The target is a rhodanese domain-containing protein from an Acidobacteriota bacterium.

Target sequence: MDFILSISGEELYEAISRGNDFVLADICPAESFKPGLIPGAINLPWSQISELAEQVITSKDAEIVVFSTNWDAGATVACTVELIEMGYTNVRFYIRELNHLIETSRKFESVFKSSQIVAA

Starting minibinder sequence: SRREQREKIREFLEGLLELIDEVEYRIEVYEEDPGGEEEVEELREELRQLRRIYRSVSDVLSN

Co-folded model of the target and the binder:
């Protein structure tokens, strides 16, 4: 199951490994941001994103992934939409909890369908 | 456009509802299984997380 605007953990890992023309933006409050905890991540606090984005991300075509270390899914999605509204053309978000839940759902479906085949 | 962005958010929420339905079905499966109590408790926590994500993102459309 693929979610619109979201990036998978696998795709995120690949983007980080490429290392070129890629922005990983943490939207947590500035007082919560820990430089260097996630290599390459920059802080674009949700409350300041409209003021700061163009100063920090000068290329509208840059690949941008938005996430939140304070686990705010609504803010993460809102920031993604705001960046798109500002003209950024390649913006997606990462919600780690969601990707984990998708993976566990896929494993359950595989096991469950195998058991149902035996019952039929 | 803003209308297009809101449609994308709605599409995302539809995917969440499908995943919520999957977790609810998994709970039904394990509730009937002897010794499934731990799986049910894990699934209920997952369901709470999904519903929290849904509400958080759904609020974006309300504003």
């Amino acid at each position: 199951m693929d979610f619109i605007l979201s990036i998978s953990g696998e795709e995120l890992y690949e983007a980080i490994s490429r290392g070129n023309d890629f922005v990983l933006a943490d939207i947590c409050p500035a007082e919560s941001f820990k430089p260097g905890l996630i290599p390459g991540a920059i802080n674009l606090p949700w409350s300041q994103i409209s003021e700061l984005a163009e100063q920090v991300i000068t290329s509208k075509d840059a690949e941008i992934v938005v996430f939140s270390t304070n686990w705010d899914a609504g803010a993460t999605v809102a920031c993604t939409v705001e960046l798109i509204e500002m003209g950024y053309t390649n913006v997606r978000f990462y919600i780690r909890e969601l990707n984990h839940l998708i993976e566990t759902s896929r494993k359950f479906e595989s096991v469950f369908k195998s058991s149902q085949i035996v019952a039929a | 456009s803003r209308r297009e962005q809101r449609e994308k958010i709605r599409e995302f929420l539809e995917g969440l509802l499908e995943l919520i339905d999957e977790v609810e079905y998994r709970i039904e499966v394990y509730e009937e299984d002897p010794g499934g109590e731990e799986e049910v408790e894990e699934l209920r926590e997952e369901l709470r997380q999904l519903r929290r994500i849904y509400r958080s993102v759904s609020d974006v459309l309300s504003n």

All structures and changes in binding described here are computed predictions, not measurements.

## Variant 1

Bearing p.Phe12Ala/p.Tyr30Asp, the binder is predicted to bind the target far less strongly. In the starting design, Phe12 of helix 1 rests against the target's Phe3, Phe93 and Leu98, while Tyr30 meets target Phe108. Without these rings, no reliable complex emerges. Lost hydrophobic contact is a likely cause, though neither substitution is isolated. The starting design remains the parent.

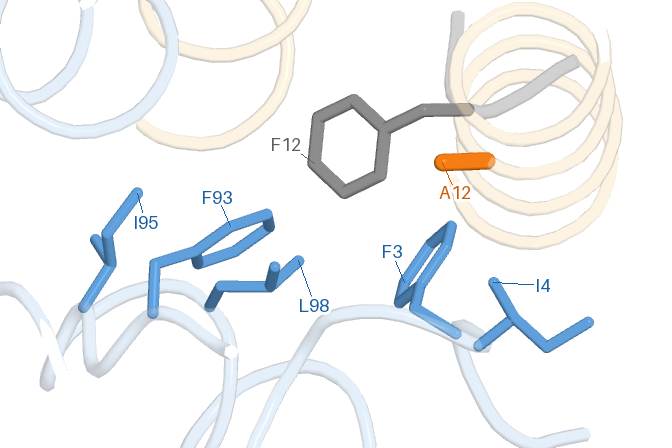
Close-up of p.Phe12Ala near target Phe3, Phe93 and Leu98, with the old side chain gray, the new one orange and target residues blue. Here and below, any dashes link polar atoms that lie close in one sampled model; the discussion ignores those that don't recur across predictions.

## Variant 2

Against the target, p.Gln5Arg/p.Phe12Leu/p.Leu50Ala makes for a better predicted binder. Leu12 retains target Phe3 and Phe93 and trades Leu98 for Ile4 and Val77, suggesting that an aliphatic side chain can serve this hydrophobic patch. Arg5 keeps target Val81 and exchanges Ile84 for Glu85, a favorable neighbor for a positive charge. On helix 2, Ala50 only grazes target Leu101, which leucine had engaged. Credit cannot be divided, and all three substitutions enter the parent.

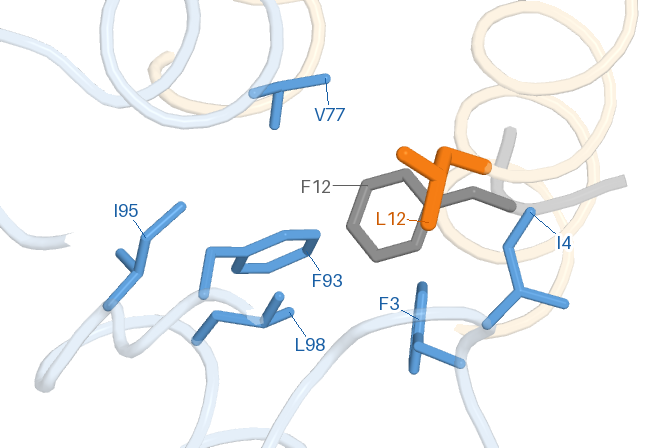
Close-up of p.Phe12Leu with target Phe3, Ile4, Val77 and Phe93.

## Variant 3

If the parent is edited by p.Gly15Asp/p.Leu19Ile, it is expected to bind less strongly. Asp15 presses against target Met1 and Phe3, which glycine only brushes, and Ile19 keeps leucine's partners, target Met1, Phe3 and Leu101. A carboxylate beside nonpolar groups may be costly, as may a β-branched residue within the helix. The parent stands.

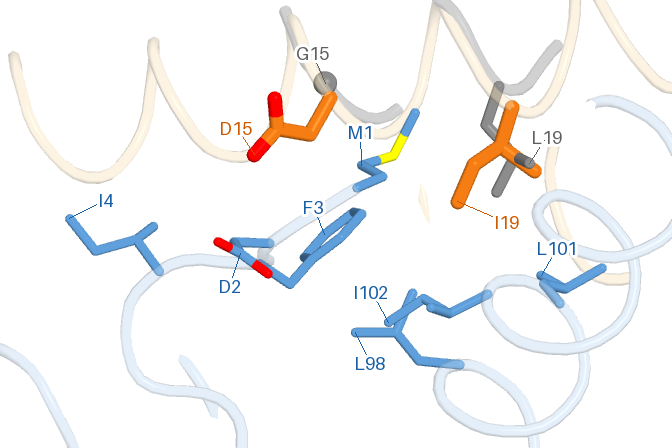
Close-up of p.Gly15Asp/p.Leu19Ile with target Met1, Phe3 and Leu101.

## Variant 4

With p.Glu22Ile/p.Ile53Leu, the binder is predicted to hold the target more strongly. Ile22 gives up glutamate's hydrogen bond to target Ser105 but stays against that residue, and it removes a negative charge that lay near target Glu109 in the starting design. Leu53, like the isoleucine before it, contacts target Glu97 and Leu98, while the binder's Leu19 gains target Ile102. Less repulsion or a better hydrophobic fit could explain the gain. Both substitutions are carried forward.

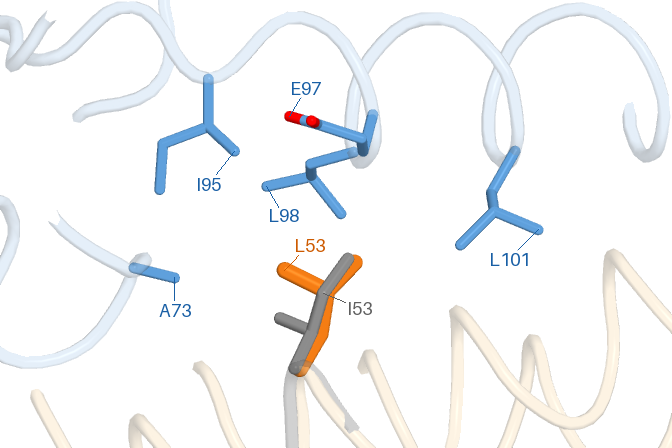
Close-up of p.Ile53Leu with target Glu97, Leu98 and Leu101.

## Variant 5

The pair p.Gln49His/p.Ser56Glu makes for a far worse binder in the prediction. On helix 2, His49 loses glutamine's contact with target Glu97 and finds no lasting replacement. Ser56 hydrogen-bonds to the backbone of target Gly74; Glu56 bonds to that of Ala73 instead, but brings its charge close to target Asp72. This repulsion plausibly contributes to the decline. Neither substitution is kept.

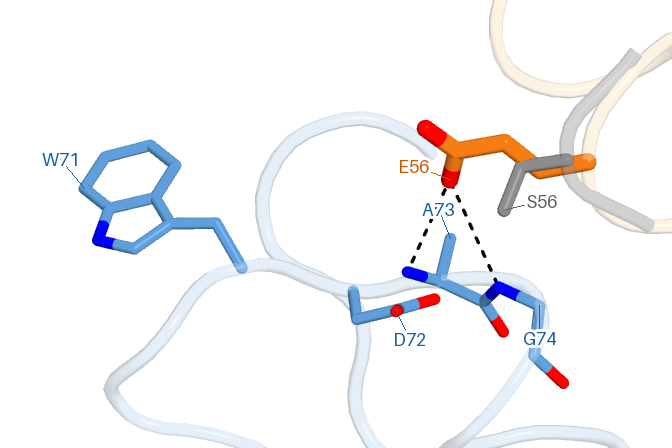
Close-up of p.Ser56Glu with target Asp72, Ala73 and Gly74.

## Variant 6

If p.Gly15Asp/p.Arg26Trp is introduced, binding is expected to weaken. Asp15 now meets target Phe3 and hydrogen-bonds to the Ile4 backbone. Trp26 keeps target Phe108 and adds Phe112, but forfeits arginine's hydrogen bond to Thr104. The binder's Leu19 and Ile22 also lose target Ile102 and Ser105, respectively, so the added aromatic contact may come at the expense of the fit nearby. The parent is unchanged.

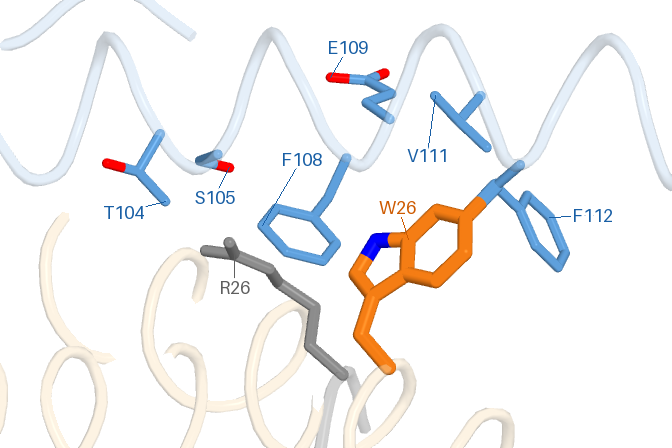
Close-up of p.Arg26Trp with target Thr104, Phe108 and Phe112.

## Variant 7

Bearing p.Glu11Asp/p.Gly15Arg, the binder has about the same predicted affinity as the parent. The shorter Asp11 largely withdraws from target Ile4. Arg15 lies along target Met1 and Phe3 and forms a salt bridge with Glu109, contacts that glycine cannot make. The bridge may offset a cost of filling position 15, or the two substitutions may cancel. Neither is adopted.

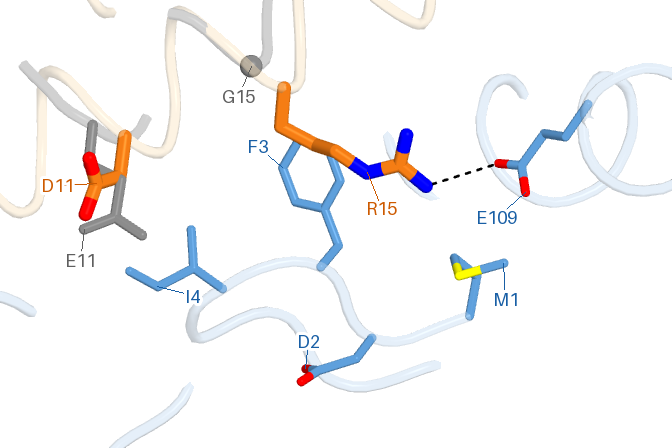
Close-up of p.Glu11Asp/p.Gly15Arg with target Met1, Phe3, Ile4 and Glu109.

## Variant 8

Against the target, p.Gly15Asp/p.Glu46Leu yields a far worse predicted binder. Asp15 again meets target Phe3 and the Ile4 backbone. Leu46, on helix 2, touches target Leu101 and Thr104 but cannot reproduce glutamate's hydrogen bond to the threonine. As in variant 6, the binder's Leu19 and Ile22 lose contacts. Asp15 is a recurring suspect, although it never appears alone and the missing hydrogen bond may matter too. The parent is retained.

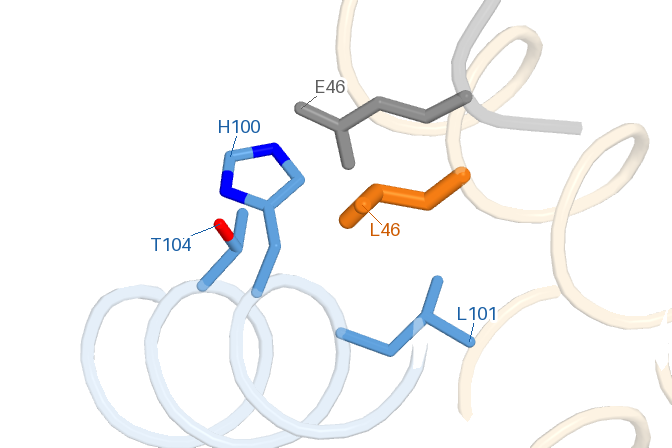
Close-up of p.Glu46Leu with target His100, Leu101 and Thr104.

## Variant 9

If the parent receives p.Lys8Val/p.Gly15Trp/p.Ser56Arg, it is predicted to bind far less strongly. The substitutions replace the lysine that contacts target Ile4, put a large ring where glycine skims target Phe3, and remove the serine bonded to the backbone of target Gly74. No dependable binding arrangement results, so there are no new contacts to interpret. Crowding at the two formerly small positions is one possibility. All three are discarded.

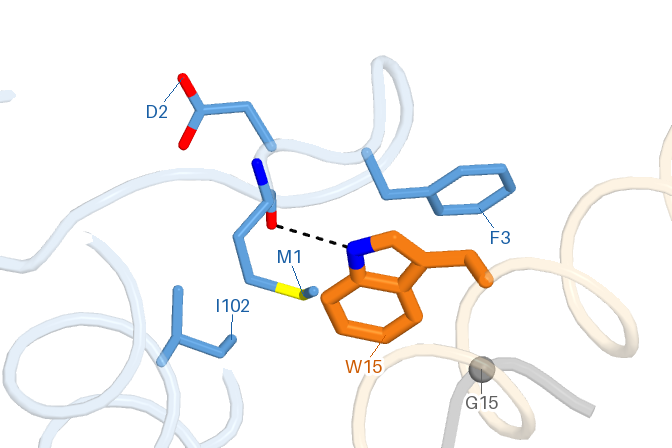
Close-up of p.Gly15Trp with target Met1, Asp2, Phe3 and Ile102.

## Variant 10

Carrying p.Arg5His/p.Val29Met/p.Ser56His, the binder shows much weaker modelled binding. His5 contacts target Ile84 in place of Val81 and Glu85, and Met29 reaches target Phe108, which valine only skirts. His56 sits against target Gly74 without serine's hydrogen bond, while the binder's Leu12 loses target Ile4 and Val77. Every replacement of Ser56 so far accompanies a large decline, hinting that a small polar residue fits best, though other substitutions are always present. The parent stays.

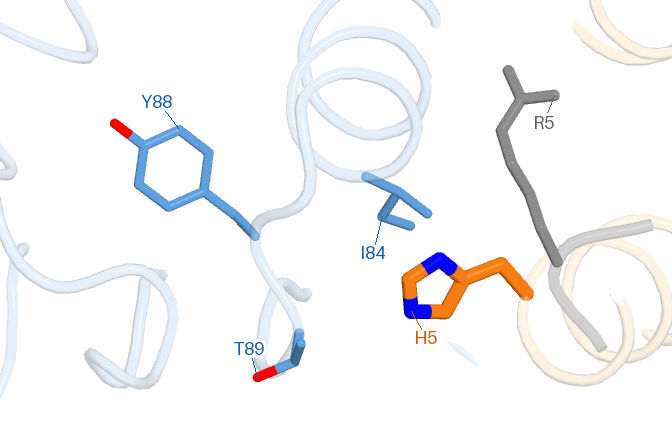
Close-up of p.Arg5His with target Ile84, Tyr88 and Thr89, the old binder superimposed on the new pose.

## Variant 11

On its own, p.Val57Tyr makes for a far worse predicted binder. Val57, on helix 2, lies in light contact with target Gly74 and Val77, and with tyrosine there the complex cannot be placed reliably. Light contact need not mean spare room: the target helix probably runs too close to accept a larger side chain. Valine is retained.

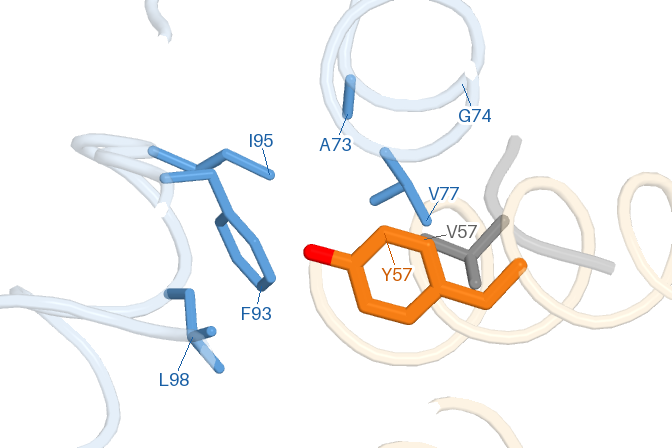
Close-up of p.Val57Tyr with target Ala73, Gly74, Val77 and Ile95.

## Variant 12

If the binder is edited by p.Arg26Lys/p.Val57Leu, its predicted binding falls sharply. Both changes look conservative, yet no trustworthy complex forms. Lysine keeps the charge but lacks the flat guanidinium group of Arg26, a residue that hydrogen-bonds to target Thr104 and lies against Phe108. Leucine adds bulk opposite target Gly74 and Val77. Either could be responsible, and neither is kept.

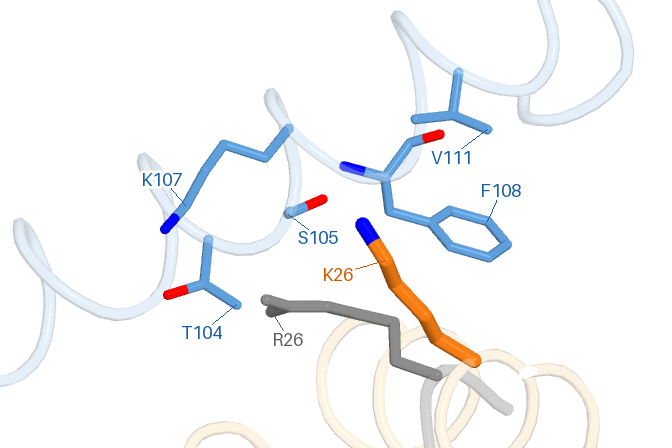
Close-up of p.Arg26Lys with target Thr104, Ser105 and Phe108.

## Variant 13

Bearing p.Glu11Arg, the binder is expected to bind more strongly. Glu11 contacts target Ile4, whereas Arg11 has no persistent partner. The binder's Ile22 gains target Glu109 and Phe112, but it does so in variant 7 as well, without net benefit. The contacts therefore leave this gain unexplained, although reversing a negative charge near target Asp2 may help at longer range. Arg11 joins the parent.

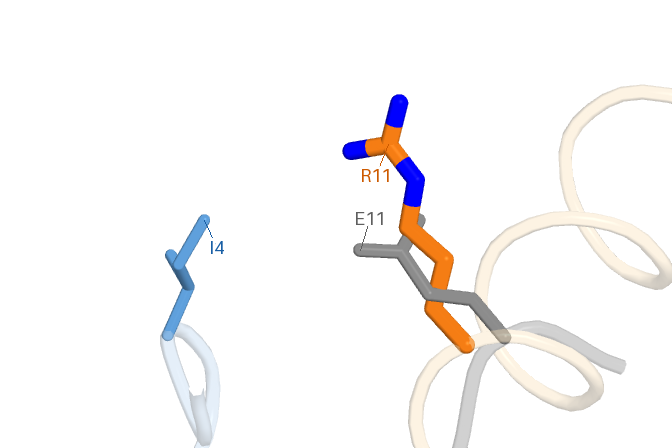
Close-up of p.Glu11Arg with target Ile4.

## Variant 14

Against the target, p.Gly15Gln gives a worse predicted binder. Where glycine only brushes target Met1 and Phe3, Gln15 settles against Phe3 and hydrogen-bonds to the backbone of Asp2 and Ile4. These additions look favorable and do not account for the loss. Since no variant with a side chain here improves on its parent, glycine may let the target's N-terminal segment sit more comfortably against helix 1. Gly15 stays.

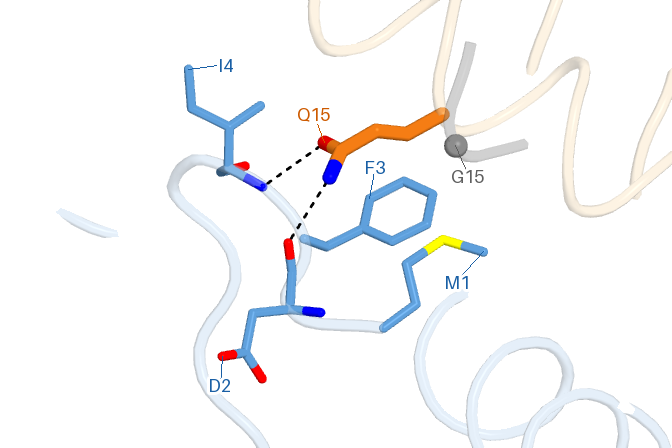
Close-up of p.Gly15Gln with target Met1, Asp2, Phe3 and Ile4.

## Variant 15

If p.Tyr25Arg/p.Gln49Met is introduced, the binder is predicted to bind more strongly. Arg25 exchanges tyrosine's contacts with target Val111, Phe112 and Ser115 for a salt bridge to Glu109. Met49 lies against target Glu97 and Leu98, where glutamine only skims Glu97. The binder also shifts, and its Arg5 leaves target Val81 and Glu85 for Ile84 and Gly87, hydrogen-bonding to the Ile84 backbone. Charge pairing, nonpolar contact and the new placement may all contribute. Both substitutions pass into the parent.

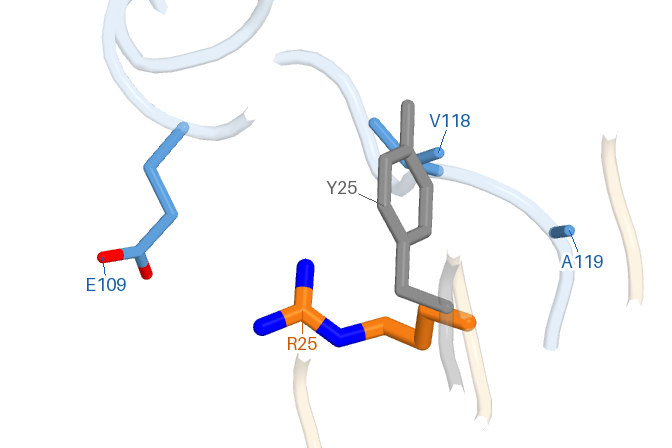
Close-up of p.Tyr25Arg with target Glu109, Val118 and Ala119, the old binder superimposed on the new pose.

## Variant 16

With p.Arg5His/p.Arg26Thr/p.Val57Phe, the binder's modelled affinity drops. His5 loses arginine's hydrogen bond to target Ile84 and contacts Val81 instead. Thr26 keeps target Phe108 but not the hydrogen bonds to Thr104 and Ser105. Phe57 retains target Val77 and trades Val81 for Ala73 and Ile95. The binder moves again, and its Lys8 and Ile9 lose contacts. The lost hydrogen bonds and the bulk at position 57 are both plausible causes. The parent stands.

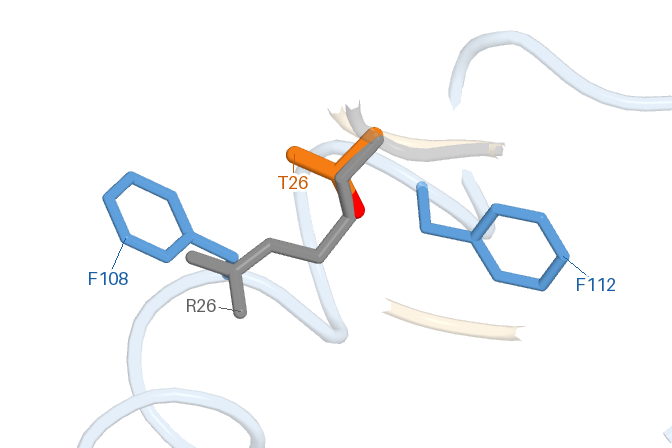
Close-up of p.Arg26Thr with target Phe108 and Phe112, the old binder superimposed on the new pose.

## Variant 17

The pair p.Ile22Leu/p.Glu28Asn makes for a worse binder in the model. Leu22 has the same partners as isoleucine, target Met1, Ser105, Phe108 and Glu109, and neither residue at position 28 maintains contact with the target. The contacts offer no explanation; a subtler difference in shape, or asparagine's lower helix propensity, may be involved. Neither substitution is adopted.

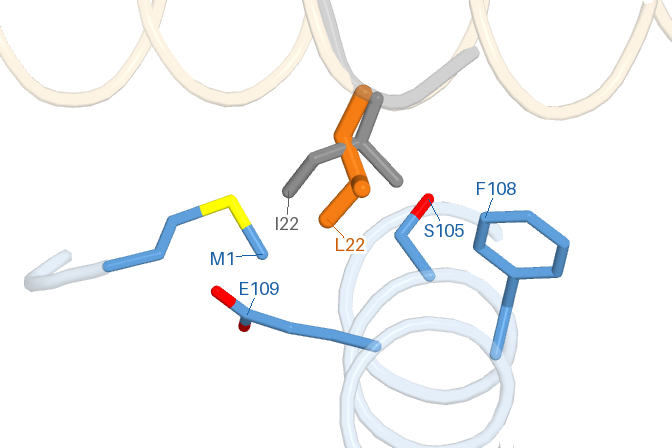
Close-up of p.Ile22Leu with target Met1, Ser105, Phe108 and Glu109.

## The final design

The best design is variant 15, which carries p.Gln5Arg/p.Glu11Arg/p.Phe12Leu/p.Glu22Ile/p.Tyr25Arg/p.Gln49Met/p.Leu50Ala/p.Ile53Leu. It is predicted to bind far more strongly than the starting design, and its interface is modelled with confidence.

Final sequence: SRRERREKIRRLLEGLLELIDIVERRIEVYEEDPGGEEEVEELREELRMARRLYRSVSDVLSN

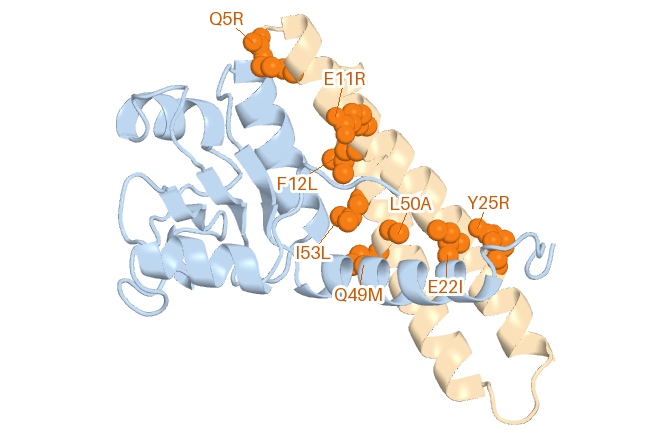
The final complex, with the target pale blue, the binder pale orange and the side chains that differ from the start shown as orange spheres.

## What the target wants

The predictions favor an aliphatic center on the binder. On helix 1, Ile9 meets target Val81 and Ile84, Leu12 and Leu16 cover target Phe3, Leu19 reaches target Leu101 and Ile102, and Ile22 lies against target Ser105 and Phe108. On helix 2, Met49 and Leu53 cover target Leu98, while Val57 and Val60 follow the target helix from Val77 to Val81.

Around this center, they favor arginines facing acidic or hydrogen-bonding groups. The binder's Arg6, Arg11 and Arg25 pair with target Glu85, Asp2 and Glu109, respectively. Its Arg5 bonds to the backbone of target Ile84, and its Arg26 to target Thr104 and Ser105.

The predictions argue against enlarging the binder's Gly15, Ser56 or Val57, replacing its Arg26, or placing negative charge near the target's Asp2, Asp72 or Glu109. Single substitutions support this at positions 11, 15 and 57, while the rest is inferred from combinations. The favored binder pairs hydrophobic contact and positive charge with small side chains where the target appears to come closest.